Side-chain changes in a minibinder against an archaeal TATA-box-binding protein

The target, an archaeal TATA-box-binding protein: MVEDDDIEIQNVVASATFNQRLPLDRIAIYLENTEYEPEQFPGLVYRLENPKAAALLFGSGKVVCTGTKSPEQAKEATHKIIDELREADVEIDTKPDVTVQNIVASSQLEGTLNLNRIAFELVGTEYEPEQFPGLVYRLDEPQVVFLLFSSGNLVCTGGRTYEDVKEGIAKLEENLKEIGAL

The starting binder, 93 residues long: SQEELKAKMEGIQAFMLKLFNEELREVRKAQAKGDQNRVIEIHSTFEALMAGLKSEIRKRYPDHLKSPAVKKALAKADKLVGELGLEAAKAFQ

Structure prediction before any mutation:
Amino acid sequence: MVEDDDIEIQNVVASATFNQRLPLDRIAIYLENTEYEPEQFPGLVYRLENPKAAALLFGSGKVVCTGTKSPEQAKEATHKIIDELREADVEIDTKPDVTVQNIVASSQLEGTLNLNRIAFELVGTEYEPEQFPGLVYRLDEPQVVFLLFSSGNLVCTGGRTYEDVKEGIAKLEENLKEIGAL
Amino acid sequence: SQEELKAKMEGIQAFMLKLFNEELREVRKAQAKGDQNRVIEIHSTFEALMAGLKSEIRKRYPDHLKSPAVKKALAKADKLVGELGLEAAKAFQ
């Protein structure tokens, strides 16, 4: 059984949407640590340190923050980015809600996994052992995606809350034990 | 052997491409519905999968990290993440 202490959050992605356009050319001039090459990618990349994160800013008003290790850090980083824009004389009239959009976690199941049995018995699997030794398993409820290895190592992604991750791993263990793969 | 290494890396790249094509279809479905949050989730999920694959390559082939075959496979993951990101970004233009 995987306990809460055995789940490591590796990345949290959050977003916010301004109800206005963002002046990316001006932002690139005023803020340091930006990369903006609109002919290659329409978003502006801004890197910050405390918390360490990368933000993608789009002209439409969408901001995506990635690279943090908790939902709390992701919201903090996103709010800090908003504050930095205001300090750079970008007029922002509203403070948008910040929403967690993805949590990437890792864990270790107790025991080895029979990946061939998983691929045979469960729906929603991609397993091509001649190409890659891991199995991708898509769970519908909660909606998460696993990358599974025969060692019992796993990556869980696609969840938007800690509960999605915890429930997803619990359901995974249940399904694997039911078919005799764990 | 170097021939076996190259074949394994090409197989992994084919698997990456299969996953990429699946996520590309899902991005386009989400875009058609105007579901921007879903687009972000799909792209970040794919990025996590590619990071997992790269981590496994490094774990299984630690003495070959400088070989052209391994470098190409690692670069393919990054290229596919970037290509999906370009498609996803259309939702935010």

The site lay mostly on the target's strands, where a nonpolar stretch including V104, V136, V145, L147 and F149 adjoined polar Q101 and N102 and charged K62 and R138. Target loops added F41, P42, F132 and P133. The binder covered this surface with three helices, the second running across the strands.

None of these binders was made or assayed, so all structures and effects on binding are predictions. Each variant was built on, and compared with, the best design so far, called the parent.

E22H, in helix 1, was predicted to strengthen binding. The binder's glutamate had formed a salt bridge with target R138, but it also sat close to the negative charge of target E126. Histidine lay against R138 instead, and binder F15 gained contact with target V136. Relief of the repulsion, together with a ring beside the arginine, probably outweighed the lost salt bridge. This variant became the parent.

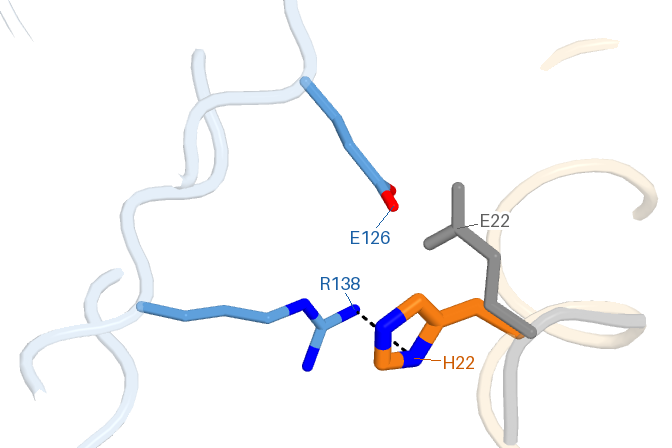
E22H beside target E126 and R138, with the old side chain in gray, the new one in orange and target residues in blue. Dashes in these pictures mark polar contacts in a single prediction; the text follows the consensus of the predictions, so the two can differ.

With T45F, in helix 2, predicted binding was far weaker. The threonine had hydrogen-bonded to target N102 while fitting against target V145 and T157. The variant could not be placed reliably on the target, so there were no new contacts to interpret, but a phenyl ring was probably too large for the space. T45 stayed.

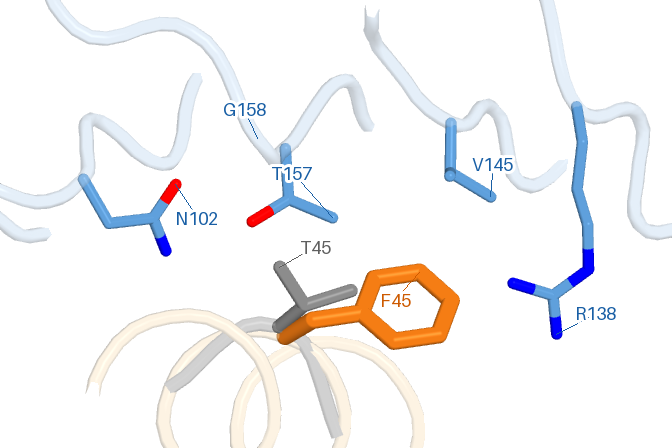
T45F with target N102, R138, V145, T157 and G158.

L53I, farther along helix 2, was predicted to be harmless but no improvement. Leucine had touched target F132 and L147, whereas isoleucine, which branches nearer the backbone, reached only F132. The contact with L147 seemed dispensable in this exchange, and the parent was kept.

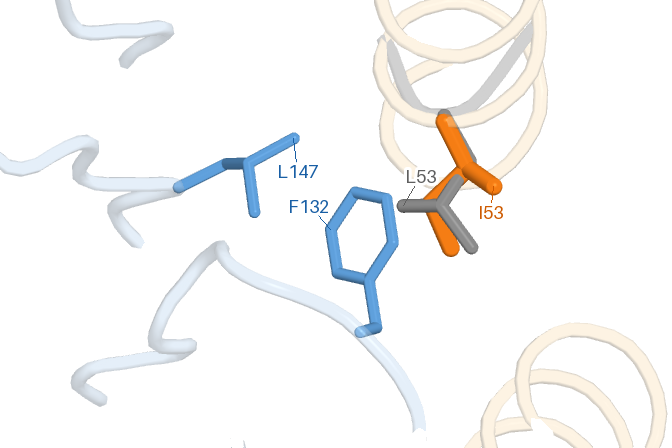
L53I with target F132 and L147.

S44W+T45F was predicted to weaken binding greatly and was set aside. In the parent, both small helix 2 residues hydrogen-bonded to target N102, and the serine also rested against target V13. With large rings in their place, no dependable model of the complex emerged. Crowding was a likely cause, but T45F had been very harmful alone, so the tryptophan's own effect could not be judged.

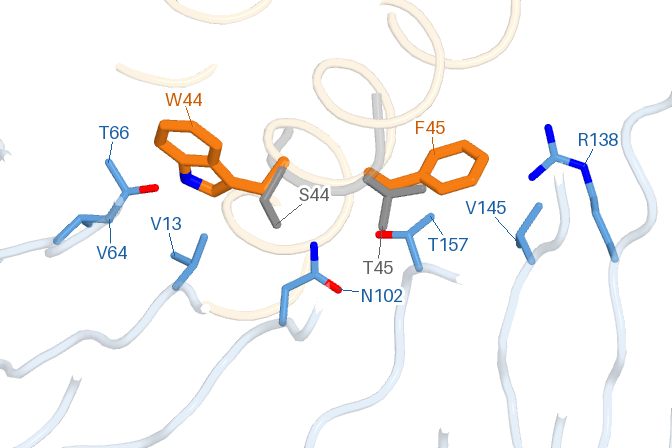
S44W+T45F among target residues including V13, N102, V145 and T157.

H22F left predicted binding about the same. Phenylalanine leaned on target R138 as histidine had, which suggested that a flat ring mattered more at this helix 1 position than histidine's nitrogen atoms did. The parent retained H22.

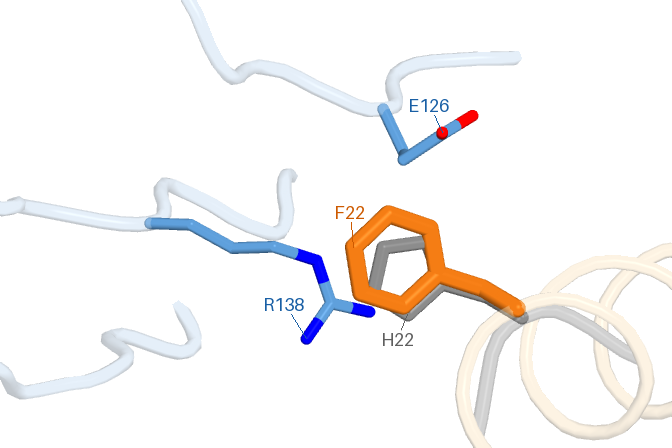
H22F with target E126 and R138.

F92W, near the end of helix 3, was predicted to be harmful. Both rings met target F58 and K62, and the backbone hydrogen bond to target S60 survived, so the local contacts did not explain the result. Elsewhere, binder L49 lost touch with target V145, perhaps because the larger ring shifted how the binder sat. F92 remained.

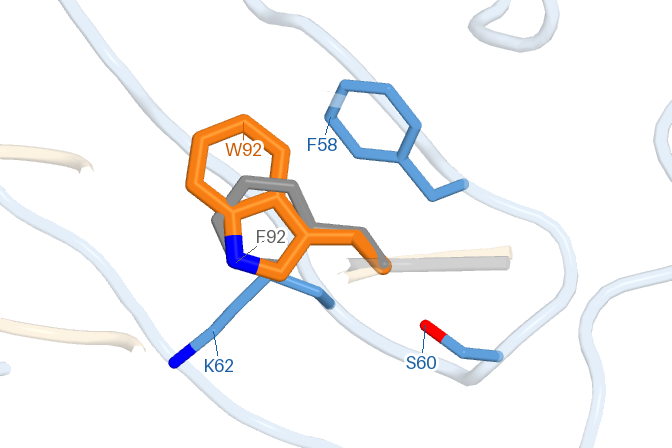
F92W with target F58, S60 and K62.

Predicted binding was weaker with L86G, also in helix 3, and the change was dropped. Leucine had rested against the ring of target F41, which glycine hardly reached. The loss of nonpolar contact was the simplest explanation, although glycine also tends to destabilize helices.

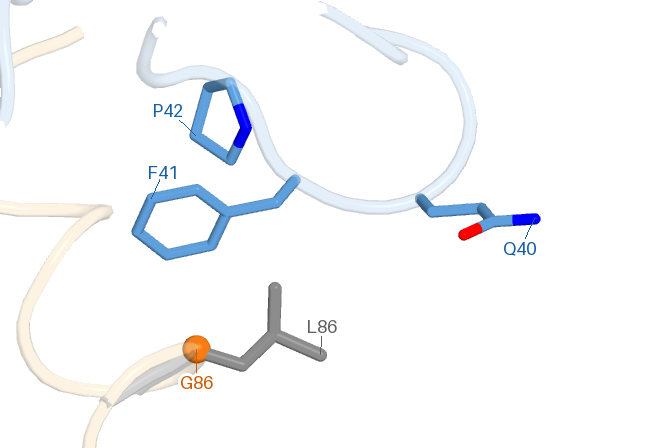
L86G with target Q40, F41 and P42.

G52W+Q93S, which altered helix 2 and the binder's C-terminal residue, was predicted to weaken binding. Glycine had only grazed target L147, while tryptophan spread over target L147, F149 and V155. However, binder F15, L49 and L53 lost their respective contacts with target E126, V145 and L147, and the serine gave up most of glutamine's contact with target P42. The tryptophan may have propped its neighbors away from the surface, but neither change was tried alone. Neither was kept.

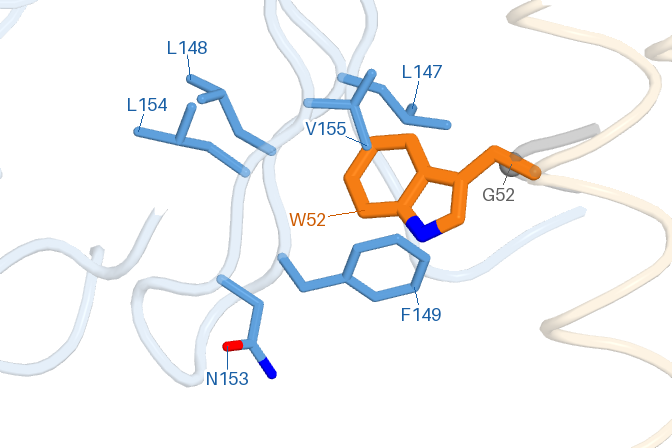
G52W among target residues including L147, F149 and V155.

E41N, in helix 2, was predicted to be helpful. Glutamate had lain against target G158 and formed a salt bridge with target R160. Asparagine stayed against G158 and hydrogen-bonded to the target backbone at Q101 and G158. Nearby, binder N37 gained a hydrogen bond to target S15, while binder T45 lost its bond to target N102. A short amide, which can donate hydrogen bonds as well as accept them, apparently suited this stretch of backbone better than a carboxylate. The variant became the new parent.

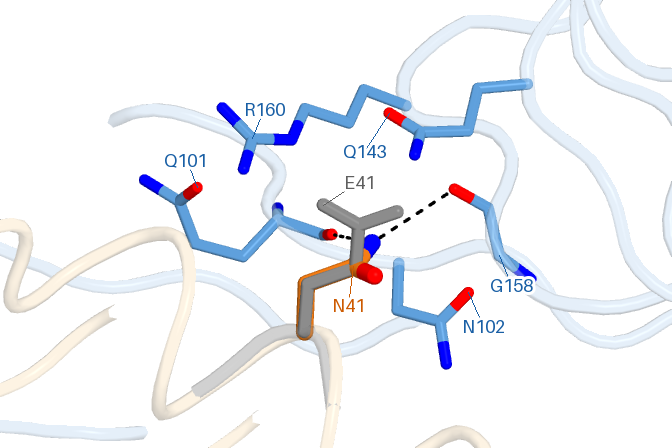
E41N with target Q101, N102, Q143, G158 and R160.

For I40V+N41M, both in helix 2, predicted binding was much weaker. Valine still touched target V64 and Q101 but no longer reached target K62. Methionine lay against target N102 and G158 without making asparagine's hydrogen bonds to the backbone. Either loss could have mattered, and their shares could not be separated. The parent stood.

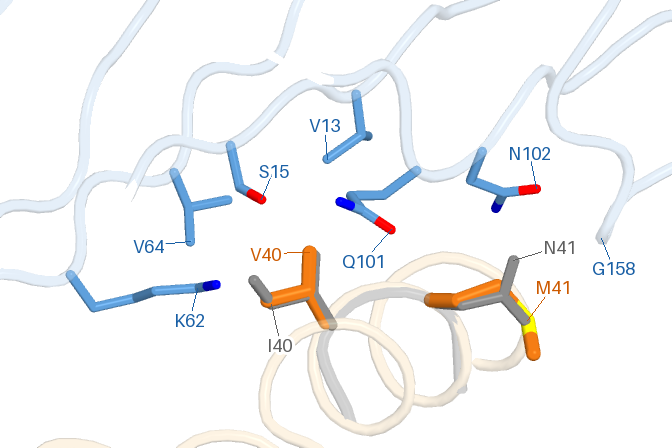
I40V+N41M among target residues including K62, V64, Q101, N102 and G158.

Back in helix 1, H22N was predicted to be harmful and was not carried forward. Asparagine made no lasting contact with the target, giving up histidine's hold on R138. Binder F15 also parted from target V136, although binder T45 regained its hydrogen bond to target N102. Since histidine and phenylalanine had fared alike, this position seemed to reward a ring against the arginine, beyond the mere absence of negative charge.

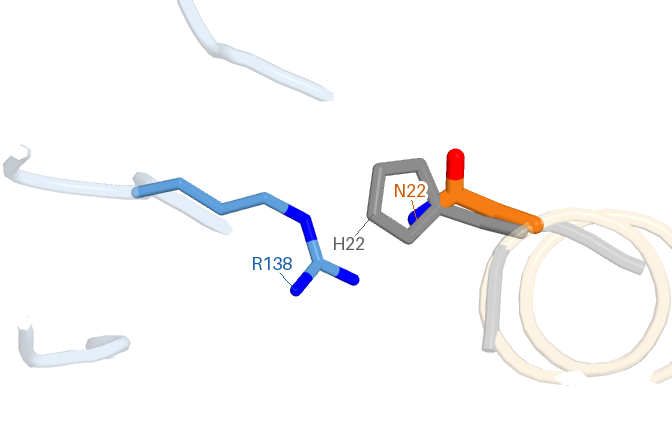
H22N with target R138.

E56Y, late in helix 2, made predicted binding stronger. The glutamate had sat against target F132 and F149, nonpolar neighbors that offer little to a charge. Tyrosine kept those contacts and added target P133, which binder R60 ceased to touch. An aromatic ring was plausibly a better match for this patch of phenylalanine and proline. The change passed into the parent.

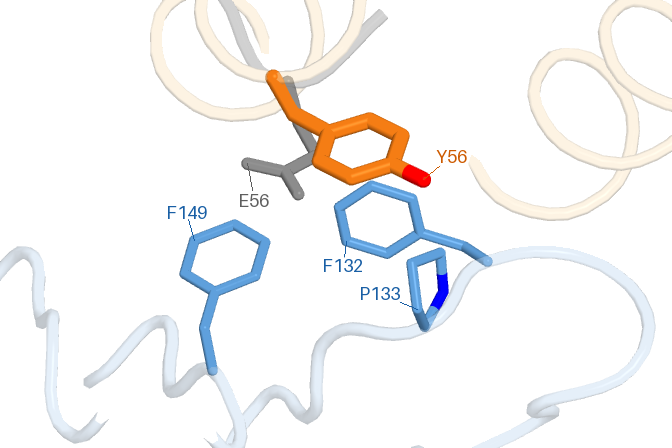
E56Y with target F132, P133 and F149.

L86M was predicted to be neutral. Methionine preserved the contact of helix 3 with target F41 and extended to target P42, with no evident benefit. Taken with the glycine result, this suggested that covering F41 mattered and that either nonpolar side chain could do it. Leucine was retained.

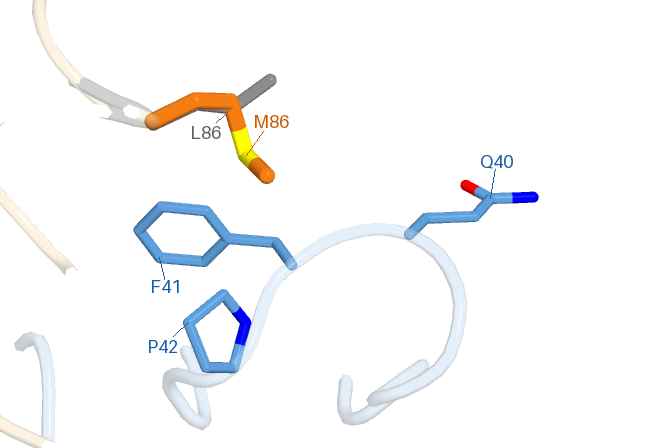
L86M with target Q40, F41 and P42.

L19F+L49K was predicted to be very harmful, and the pair was discarded. In helix 1, phenylalanine touched target E126 and V136 as leucine had. In helix 2, lysine lost leucine's contact with target V145 and brought a positive charge close to target R138. Other contacts shifted too: binder F15 left target E126 and V136, while binder K8 and T45 gained hydrogen bonds. Trading a nonpolar contact for repulsion was a plausible cause, but no variant isolated it.

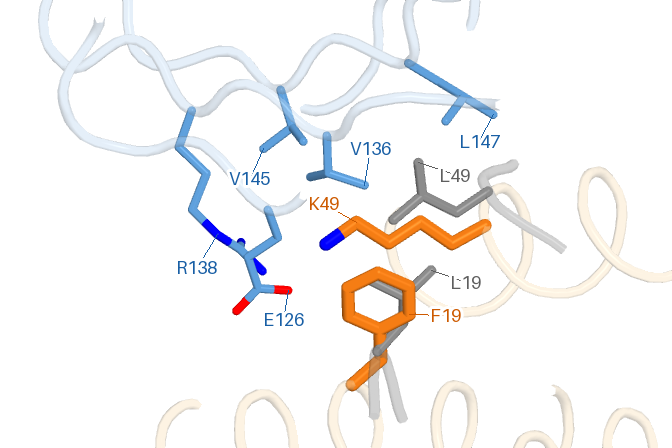
L19F+L49K with target E126, V136, R138, V145 and L147.

F20Y+N37D was predicted to strengthen binding, and both changes were kept. Position 20, in helix 1, had no persistent target contact with either ring. In helix 2, N37 had hydrogen-bonded to target S15, K62 and Q101, whereas aspartate kept the bond to Q101 and formed a salt bridge with K62. Binder N41 and T45 also gained hydrogen bonds to target N102. The new charge pair offered a reasonable explanation, though an indirect contribution from the tyrosine could not be excluded.

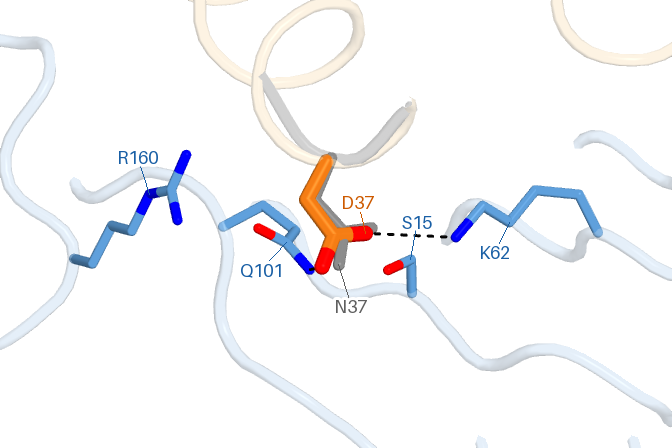
N37D with target S15, K62, Q101 and R160.

The best design overall thus carried F20Y+E22H+N37D+E41N+E56Y. Its predicted binding was far stronger than that of the starting binder, and its interface was modelled with confidence.

Its sequence: SQEELKAKMEGIQAFMLKLYNHELREVRKAQAKGDQDRVINIHSTFEALMAGLKSYIRKRYPDHLKSPAVKKALAKADKLVGELGLEAAKAFQ

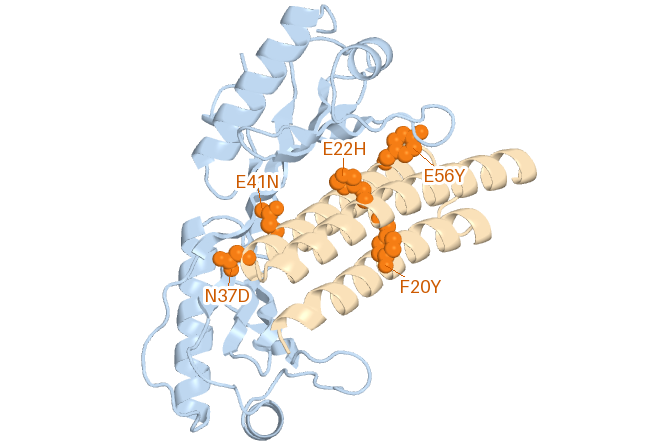
The whole final complex, with the target in pale blue, the binder in pale orange and the side chains that differ from the start as orange spheres.

Taken together, the predictions favored a helix 2 that matched the target's shift from polar to nonpolar surface. At the polar end, this meant binder N41 bonding to the target backbone, I40 beside it, and D37 (tried only together with Y20) facing target K62. In the middle, the small hydroxyl residues S44 and T45 met target N102. Farther on came leucine at 49, leucine or isoleucine at 53, and tyrosine at 56 against target F132, P133 and F149. On the other helices, the predictions favored a ring at 22 against target R138, leucine or methionine at 86 over target F41, and phenylalanine rather than tryptophan at 92.

They argued against glutamate at binder positions 22, 41 and 56, asparagine at 22, a bulky ring at 45 and glycine at 86. With less certainty, because the changes came in pairs, they also argued against trimming residue 40, removing the amide at 41, enlarging residue 52, and placing a positive charge at 49 beside target R138.